The target is the bacterial UPF0145 protein AYO38_00315: MTVTTTGGIEGRTVSGYLGIVAGETILGVNVFKDITAGFRNIVGGRSGKYEEELRKGRDTAILELQQRAEELGAHAVVGVKIDYETVGGQMLMVTACGTAVTLS

The starting design is a 93-residue minibinder: SEKELKAEAEELFEELMDLLGEFIDEIEKQGKPSEEKKKINEIIFDNIMKAFFALMKIIDGFPVEKYEGLSNEELLKIAKEGMKIAKELFKLQ

Co-folded model of the target and the binder:
């Protein structure tokens, strides 16, 4: 299933709009401990633990979004947005939201 | 210049990682904080994370919906203000 930030998929026609789909995950304090420790262990660059942990959270939220779209019979999800919001003073919620569509 | 802005952002990111580490250590020591301390902790963490994402967008171009359309100069200002607020509140702990 194609999941994209664009409003459509070039070469394909949207045949139906099935509704909004979303997925989310929570990154807790243990993740932030790993991020700070991983940052100090980086040699020669900024690539490291924070990118890995944020990527994992994003991928989890996107996977949940895809599962919701599959339940609707979608062929793709378009207009996907990823957001990060603090919750409860030590947690970060990662959300993915988009529009489930059918393609012809 | 964009090169100078990125270099400054990288220096601030190092400071931010130290601050975040200290904040996490403090949260773990607090155990069950009072409602007043909880509110202060929320403000500190919110401002640390505002700075974190602003700096990551400057340094790595990390996509952040709420920062779409902002210049690197605007993002650096956001990061500096967030870190200032967090540091000031953290001193009260």
């Amino acid at each position: 299933m194609t999941v994209t930030t664009t409003g459509g998929i070039e070469g394909r026609t949207v045949s139906g709009y099935l509704g909004i789909v979303a997925g989310e995950t929570i990154l807790g304090v243990n993740v932030f401990k790993d991020i700070t420790a991983g940052f100090r262990n980086i040699v020669g660059g900024r690539s490291g633990k924070y990118e890995e942990e944020l990527r994992k959270g994003r991928d989890t939220a996107i996977l949940e979004l895809q599962q919701r779209a599959e339940e609707l019979g979608a062929h793709a999800v378009v207009g996907v947005k990823i957001d990060y919001e603090t919750v409860g003073g030590q947690m970060l919620m990662v959300t993915a939201c988009g529009t489930a569509v059918t393609l012809s | 210049s964009e090169k100078e802005l990125k270099a400054e952002a990288e220096e601030l990111f190092e400071e931010l990682m130290d601050l975040l580490g200290e904040f996490i250590d403090e949260i773990e020591k607090q155990g069950k904080p009072s409602e007043e301390k909880k509110k202060i902790n929320e403000i500190i963490f919110d401002n640390i994370m505002k700075a974190f994402f602003a700096l990551m967008k400057i340094i790595d171009g990390f996509p952040v919906e709420k920062y779409e359309g902002l210049s690197n100069e605007e993002l650096l200002k956001i990061a500096k203000e967030g870190m200032k607020i967090a540091k000031e509140l953290f001193k009260l702990q």

The site spans two surfaces of the target. Its helices present Phe32, Phe39, Tyr50 and Leu54, with Lys33, Arg40 and the loop residue Arg46 nearby. Its strands and their connecting turn run from Lys81 to Leu92. The binder meets them with two helices and a loop. Every structure here is computed, and every effect comes from comparing predicted interfaces rather than from measurement.

We begin in the binder's first helix, with Ile24→Pro and Glu28→Arg. Ile24 rests against the target's Val29, Phe32 and Lys33, while Glu28 forms a salt bridge with Lys33. Predicted affinity hardly moves. Proline keeps only Val29 and arginine finds no steady partner, but the binder's Leu20 now reaches Phe32 and its Asp25 pairs with Lys33, which may compensate.

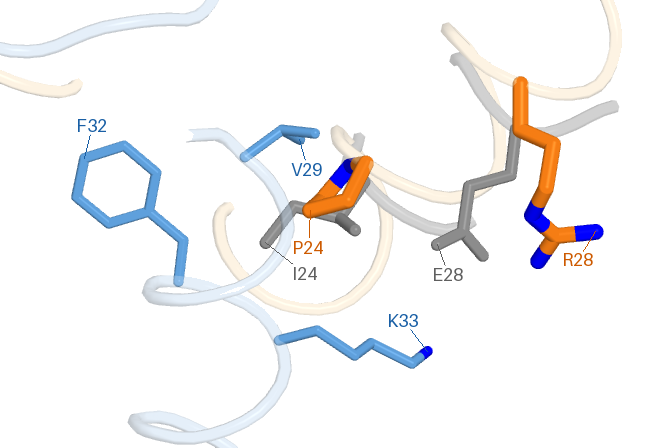
Ile24→Pro and Glu28→Arg beside the target's Val29, Phe32 and Lys33, with old side chains gray, new ones orange and target residues blue. These views use one predicted model apiece and draw its polar contacts as dashes; the discussion ignores those that don't recur across predictions.

In the second helix, take Asp60→Gly. The aspartate pairs with the target's Arg46 and hydrogen-bonds to Tyr50, though it sits near the like-charged Glu51. This mutant underperforms in silico, and the model cannot place it reliably. Glycine offers neither side-chain interaction and may also loosen the helix.

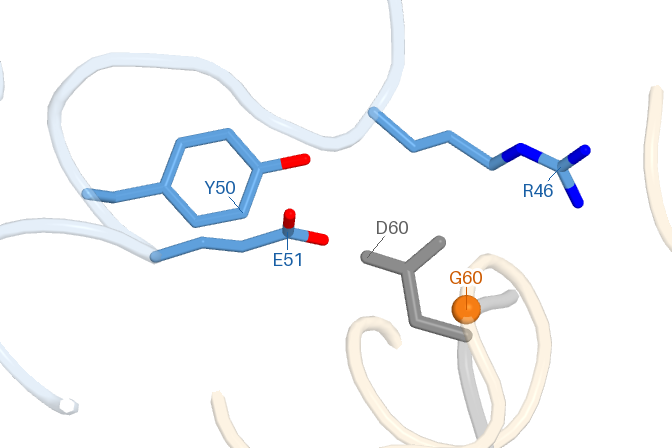
Asp60→Gly with the target's Arg46, Tyr50 and Glu51.

Asp60→Trp puts a large aromatic ring in place of that same partner of Arg46 and Tyr50. The result is a predicted loss, with an uncertain pose. Since both a tiny and a bulky replacement fall short, the missing carboxylate is a plausible common cause.

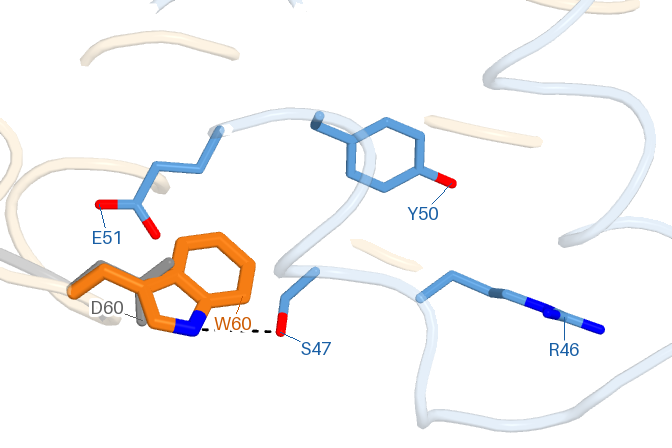
Asp60→Trp among the target's Arg46, Ser47, Tyr50 and Glu51.

Lys6→Glu reverses a charge in the first helix, at a residue with no lasting target contact. Predicted affinity stays about level. The glutamate finds no partner either, so this position appears to lie outside the interface.

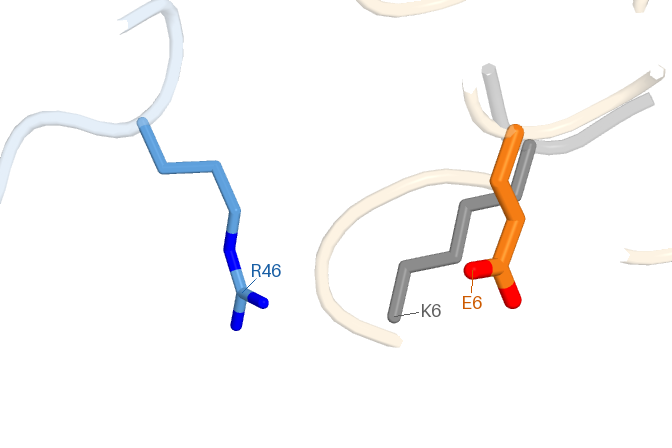
Lys6→Glu and the target's Arg46.

Now Asp18→Glu is combined with Asp60→Gly, changing the binder's salt-bridge partners for the target's Arg40 and Arg46, respectively. Predicted affinity decreases, and no dependable pose emerges. The glycine edit underperformed alone, so it could account for this.

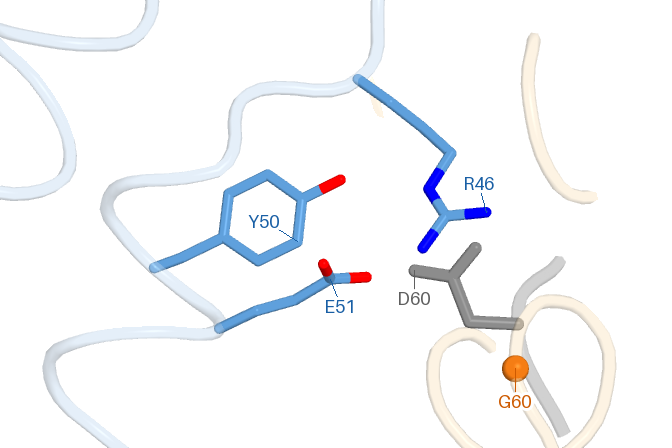
Asp60→Gly, one edit of the pair, near the target's Arg46, Tyr50 and Glu51.

The next mutant carries Leu20→Lys and Met49→Tyr. Leu20 touches the target's Thr36, and Met49, in the second helix, lies against Phe32, Thr86 and Leu92. We see a large predicted loss, with no trustworthy placement. A charge near nonpolar surface could be costly, as could a rigid ring replacing flexible methionine, but we cannot separate the two.

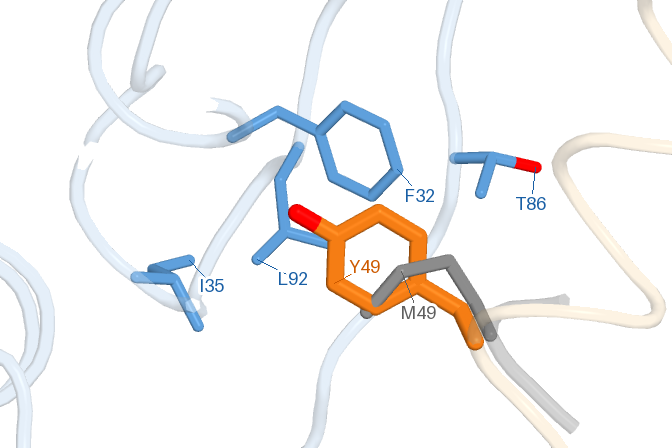
Met49→Tyr with the target's Phe32, Ile35, Thr86 and Leu92.

What about Ile24→Pro alone, at the contact with the target's Val29, Phe32 and Lys33? It performs much like the best design so far in silico. Proline touches Val29 and Lys33, and the binder's Glu28 stops packing against that lysine. Again Leu20 picks up Phe32 and Asp25 pairs with Lys33, suggesting an adaptable edge.

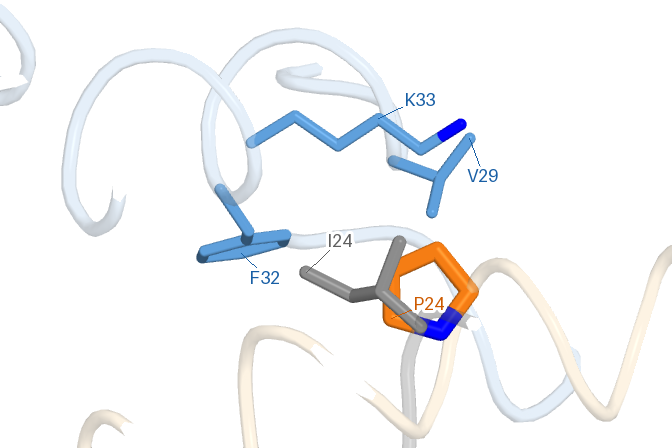
Ile24→Pro beside the target's Val29, Phe32 and Lys33.

Phe53→Tyr adds a hydroxyl to a second-helix ring that nestles against the target's Leu54, Tyr84 and Leu92. Predicted affinity falls, and the pose becomes unreliable. This largely nonpolar patch may have neither room nor a hydrogen-bond partner for the hydroxyl.

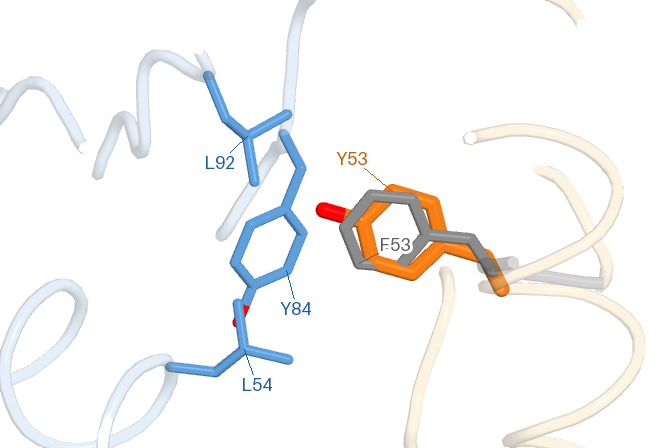
Phe53→Tyr against the target's Leu54, Tyr84 and Leu92.

Next come Lys6→Glu and Asp18→Glu together. Lys6 has no steady contact, while Asp18 pairs with the target's Arg40. There is no clear predicted gain or loss. Glu6 stays free and Glu18 keeps the salt bridge, so the longer acid seems able to do the same job.

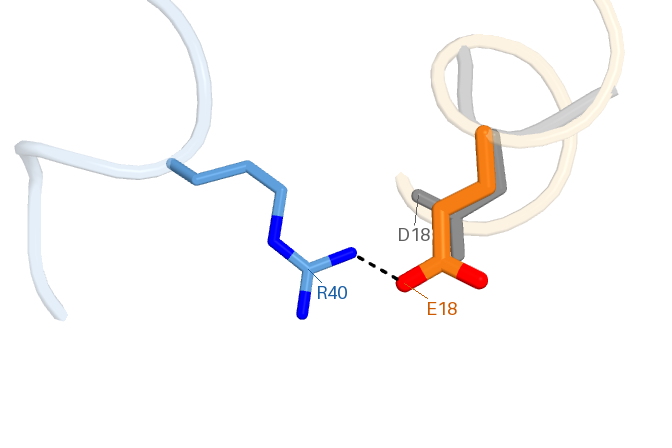
Asp18→Glu, one edit of the pair, with the target's Arg40.

Asp18→Glu by itself isolates the change opposite the target's Arg40. Predicted affinity is essentially unchanged. This time the glutamate only grazes the arginine, which suggests that this salt bridge contributes little.

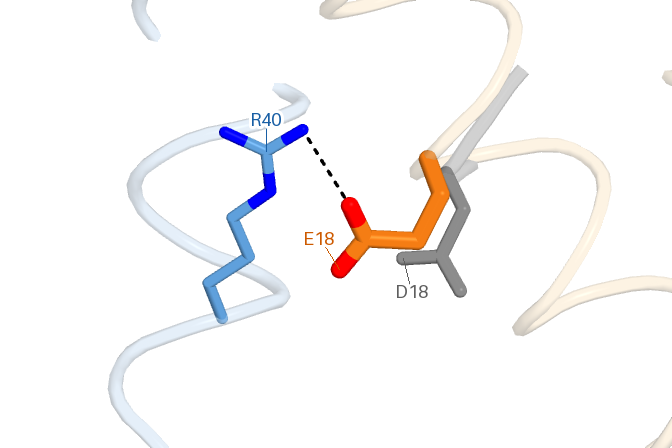
Asp18→Glu and the target's Arg40.

With Phe45→His, we alter a second-helix residue that contacts the target's Phe32, Thr86, Gly89, Gln90 and Met91. The mutant underperforms badly in silico, and its position is unresolved. Histidine is smaller and more polar, and probably cannot fill this space between the target's helix and strands as phenylalanine does.

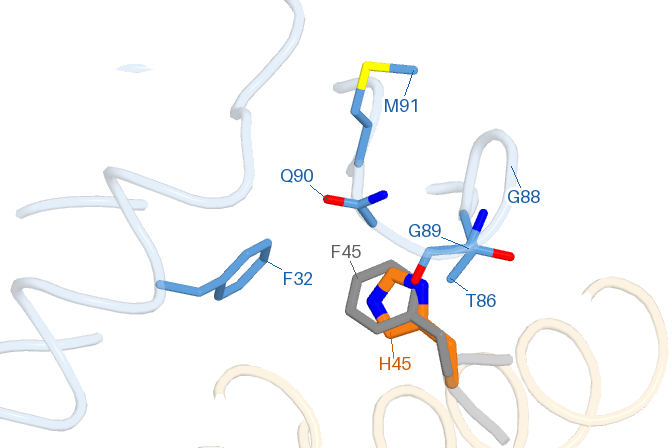
Phe45→His among the target's Phe32, Thr86, Gly89, Gln90 and Met91.

Consider Glu14→Ser with Phe53→Glu. Glu14, in the first helix, leans on the target's Phe39, and Phe53 covers Leu54, Tyr84 and Leu92. Predicted affinity drops sharply, leaving no credible pose. Burying a charge at position 53 is the likelier culprit, given the tyrosine result, although the serine may contribute.

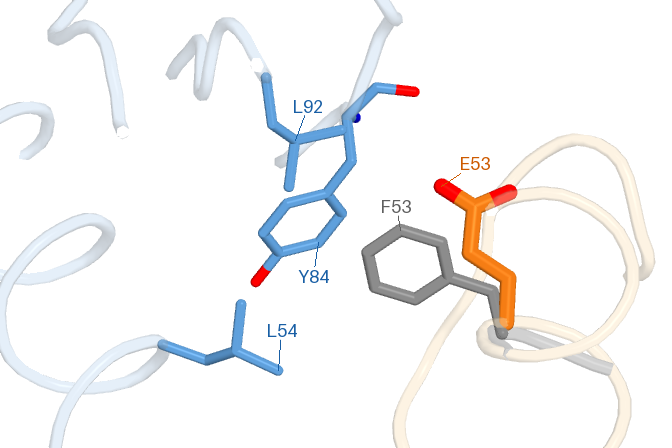
Phe53→Glu, laid onto the earlier design's pose, with the target's Leu54, Tyr84 and Leu92.

Glu10→Ala and Leu20→Tyr both sit in the first helix, where Glu10 forms a salt bridge with the target's Arg46 and Leu20 meets Thr36. A predicted loss follows, without a settled pose. The missing charge, crowding by tyrosine, or both could be responsible. The starting sequence is still the best design so far.

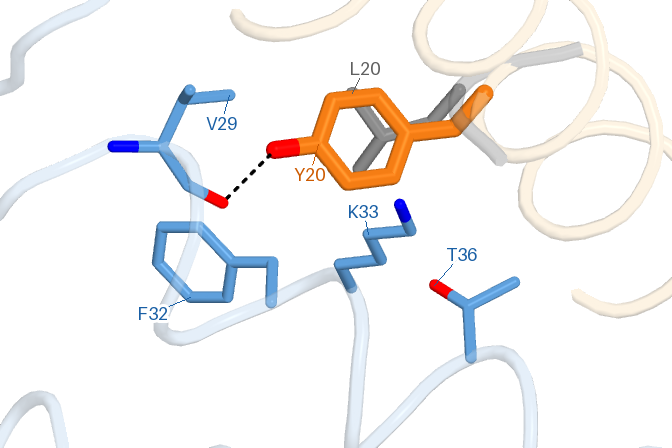
Leu20→Tyr near the target's Val29, Phe32, Lys33 and Thr36.

Moving to the binder's loop, Glu65→Ser replaces a residue that lies along the target's Lys81 and forms a salt bridge with it. Predicted affinity increases, and this becomes the best design so far. Serine still touches Lys81, and now hydrogen-bonds to the backbone of Ile82 through both its side chain and its own backbone, which also bonds to Asp83. Elsewhere, the binder's Val64 gains the target's Tyr84, Leu20 gains Phe32, and Ile27 gains Gln90. A short side chain probably lets the loop settle against the strand's edge.

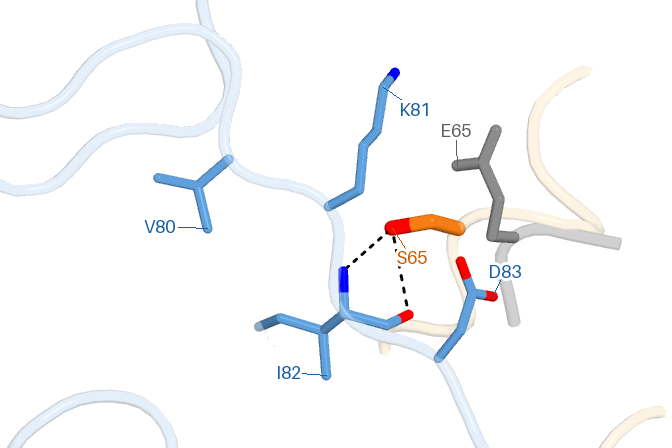
Glu65→Ser alongside the target's Val80, Lys81, Ile82 and Asp83.

On that background, Glu42→Asp shortens a second-helix acid that rests on the target's Gly88 and Gly89. The mutant outperforms its parent in silico, so we keep the edit. Aspartate stays against Gly88 and hydrogen-bonds to the backbone of Gly89. The binder's Phe45 loses Gly89, while Phe23 gains Gln90. The shorter reach seems to suit the turn's exposed backbone.

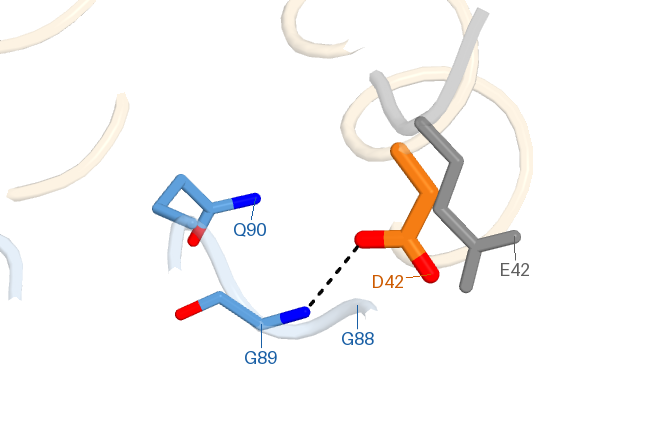
Glu42→Asp at the target's Gly88, Gly89 and Gln90.

One helical turn along, Asp46→Lys reverses the charge of a binder residue that hydrogen-bonds to the target's Thr86. Predicted affinity holds roughly steady, and the edit is not kept. Lysine only brushes Thr86, the binder's Asp42 no longer packs against Gly88, and its Phe13 reaches the target's Arg46. The hydrogen bond to Thr86 looks dispensable.

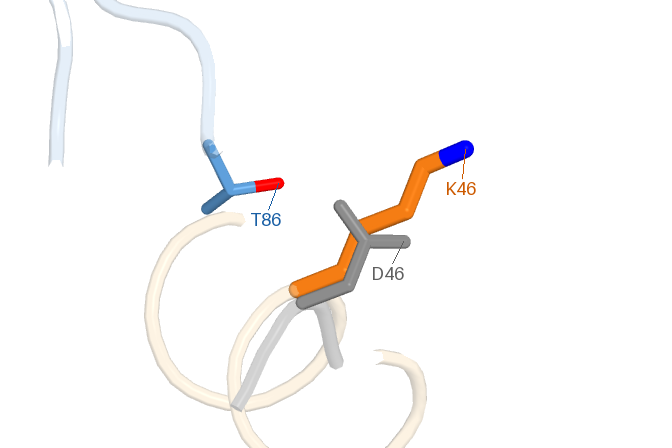
Asp46→Lys and the target's Thr86.

Back in the first helix, Met17→Ile puts a branched side chain where methionine meets the target's Phe39. The prediction is about even, so methionine stays. Isoleucine touches both Phe39 and Thr36, and either nonpolar residue appears adequate. The binder's Asp60 also loses its salt bridge to the target's Arg46, so that bond alone may not explain the earlier losses at position 60.

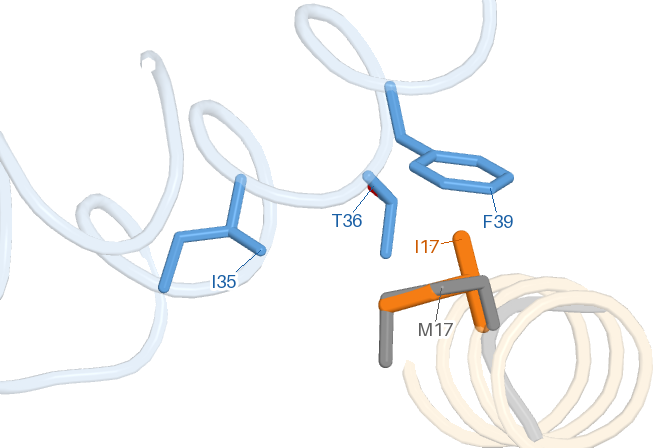
Met17→Ile near the target's Ile35, Thr36 and Phe39.

Now we pair Phe53→Leu with Met56→Leu in the second helix. In the best design so far, Phe53 contacts the target's Leu54, Tyr84 and Leu92, and Met56 contacts Tyr50. This brings a predicted gain, and both edits carry forward. Leu53 retains only Tyr84, and Leu56 keeps Tyr50. In the binder's loop, Phe62 trades Tyr84 for Glu51, while Pro63 meets Arg58 and makes a backbone hydrogen bond to Tyr84. Compact nonpolar side chains may let the loop seat better, though neither edit can take the credit alone.

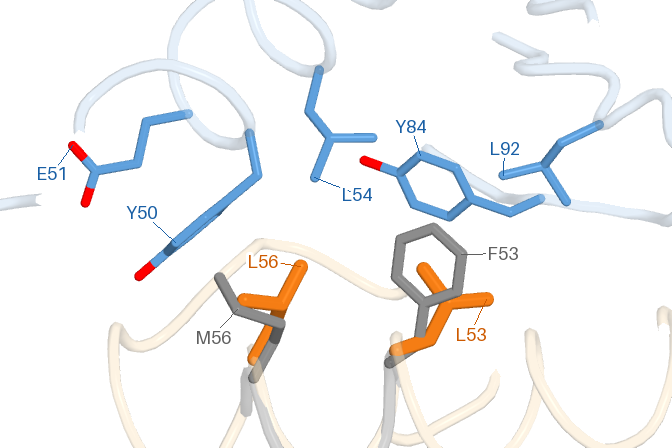
Phe53→Leu and Met56→Leu with the target's Tyr50, Glu51, Leu54, Tyr84 and Leu92.

Met49→Gln places a polar side chain of similar length where methionine touches the target's Phe32, Thr86 and Leu92. Predicted affinity decreases steeply. Glutamine keeps Thr86 and hydrogen-bonds to the backbone of Met91, but loses Phe32 and Leu92. The binder's Phe23 and Ile27 let go of Gln90, and Ile24 leaves Val29. New contacts, including one between the binder's Asp25 and the target's Arg40, apparently cannot replace the nonpolar packing.

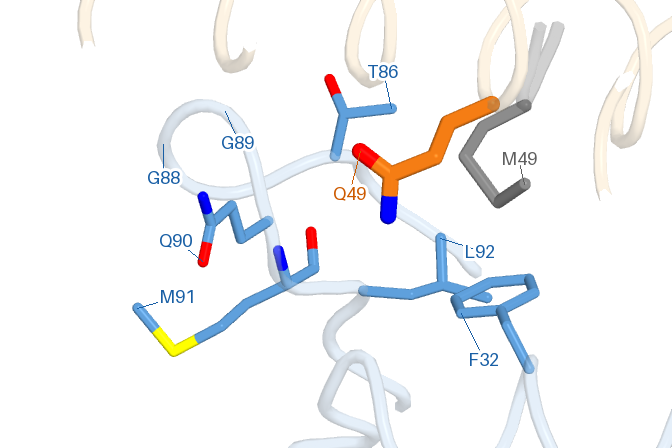
Met49→Gln among the target's Phe32, Thr86, Met91 and Leu92.

The best design overall carries Glu42→Asp, Phe53→Leu, Met56→Leu and Glu65→Ser. It far outperforms the start in silico, and its interface is modelled with confidence.

Its sequence is: SEKELKAEAEELFEELMDLLGEFIDEIEKQGKPSEEKKKINDIIFDNIMKAFLALLKIIDGFPVSKYEGLSNEELLKIAKEGMKIAKELFKLQ

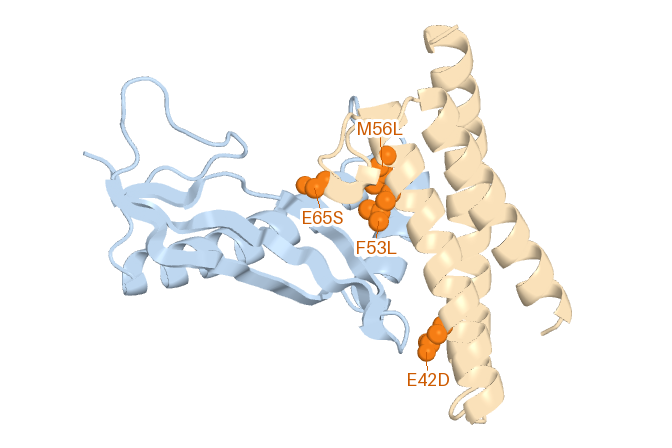
The final complex, with the target pale blue, the binder pale orange and side chains that differ from the start as orange spheres.

So what does this target want? The predictions favor a nonpolar core on the binder's second helix: phenylalanine at 45 and methionine at 49 against the target's Phe32 and strands, and leucines at 53 and 56, tested only together, against Tyr84 and Tyr50. In the first helix, Phe13, Met17 and Leu20 cover the target's Phe39, Thr36 and Phe32, with isoleucine equally acceptable at 17.

Around that core, the predictions favor short polar side chains: aspartate at 42 for the backbone of the target's Gly89, aspartate at 60 for Arg46 and Tyr50, and serine at 65 for the strand edge at Ile82 and Asp83. Binder positions 6, 18, 24, 28 and 46 tolerate the edits tried. The things to avoid are more polar side chains at 45, 49 or 53 and loss of the acid at 60. Lysine or tyrosine at 20 is also suspect, although neither was tried alone.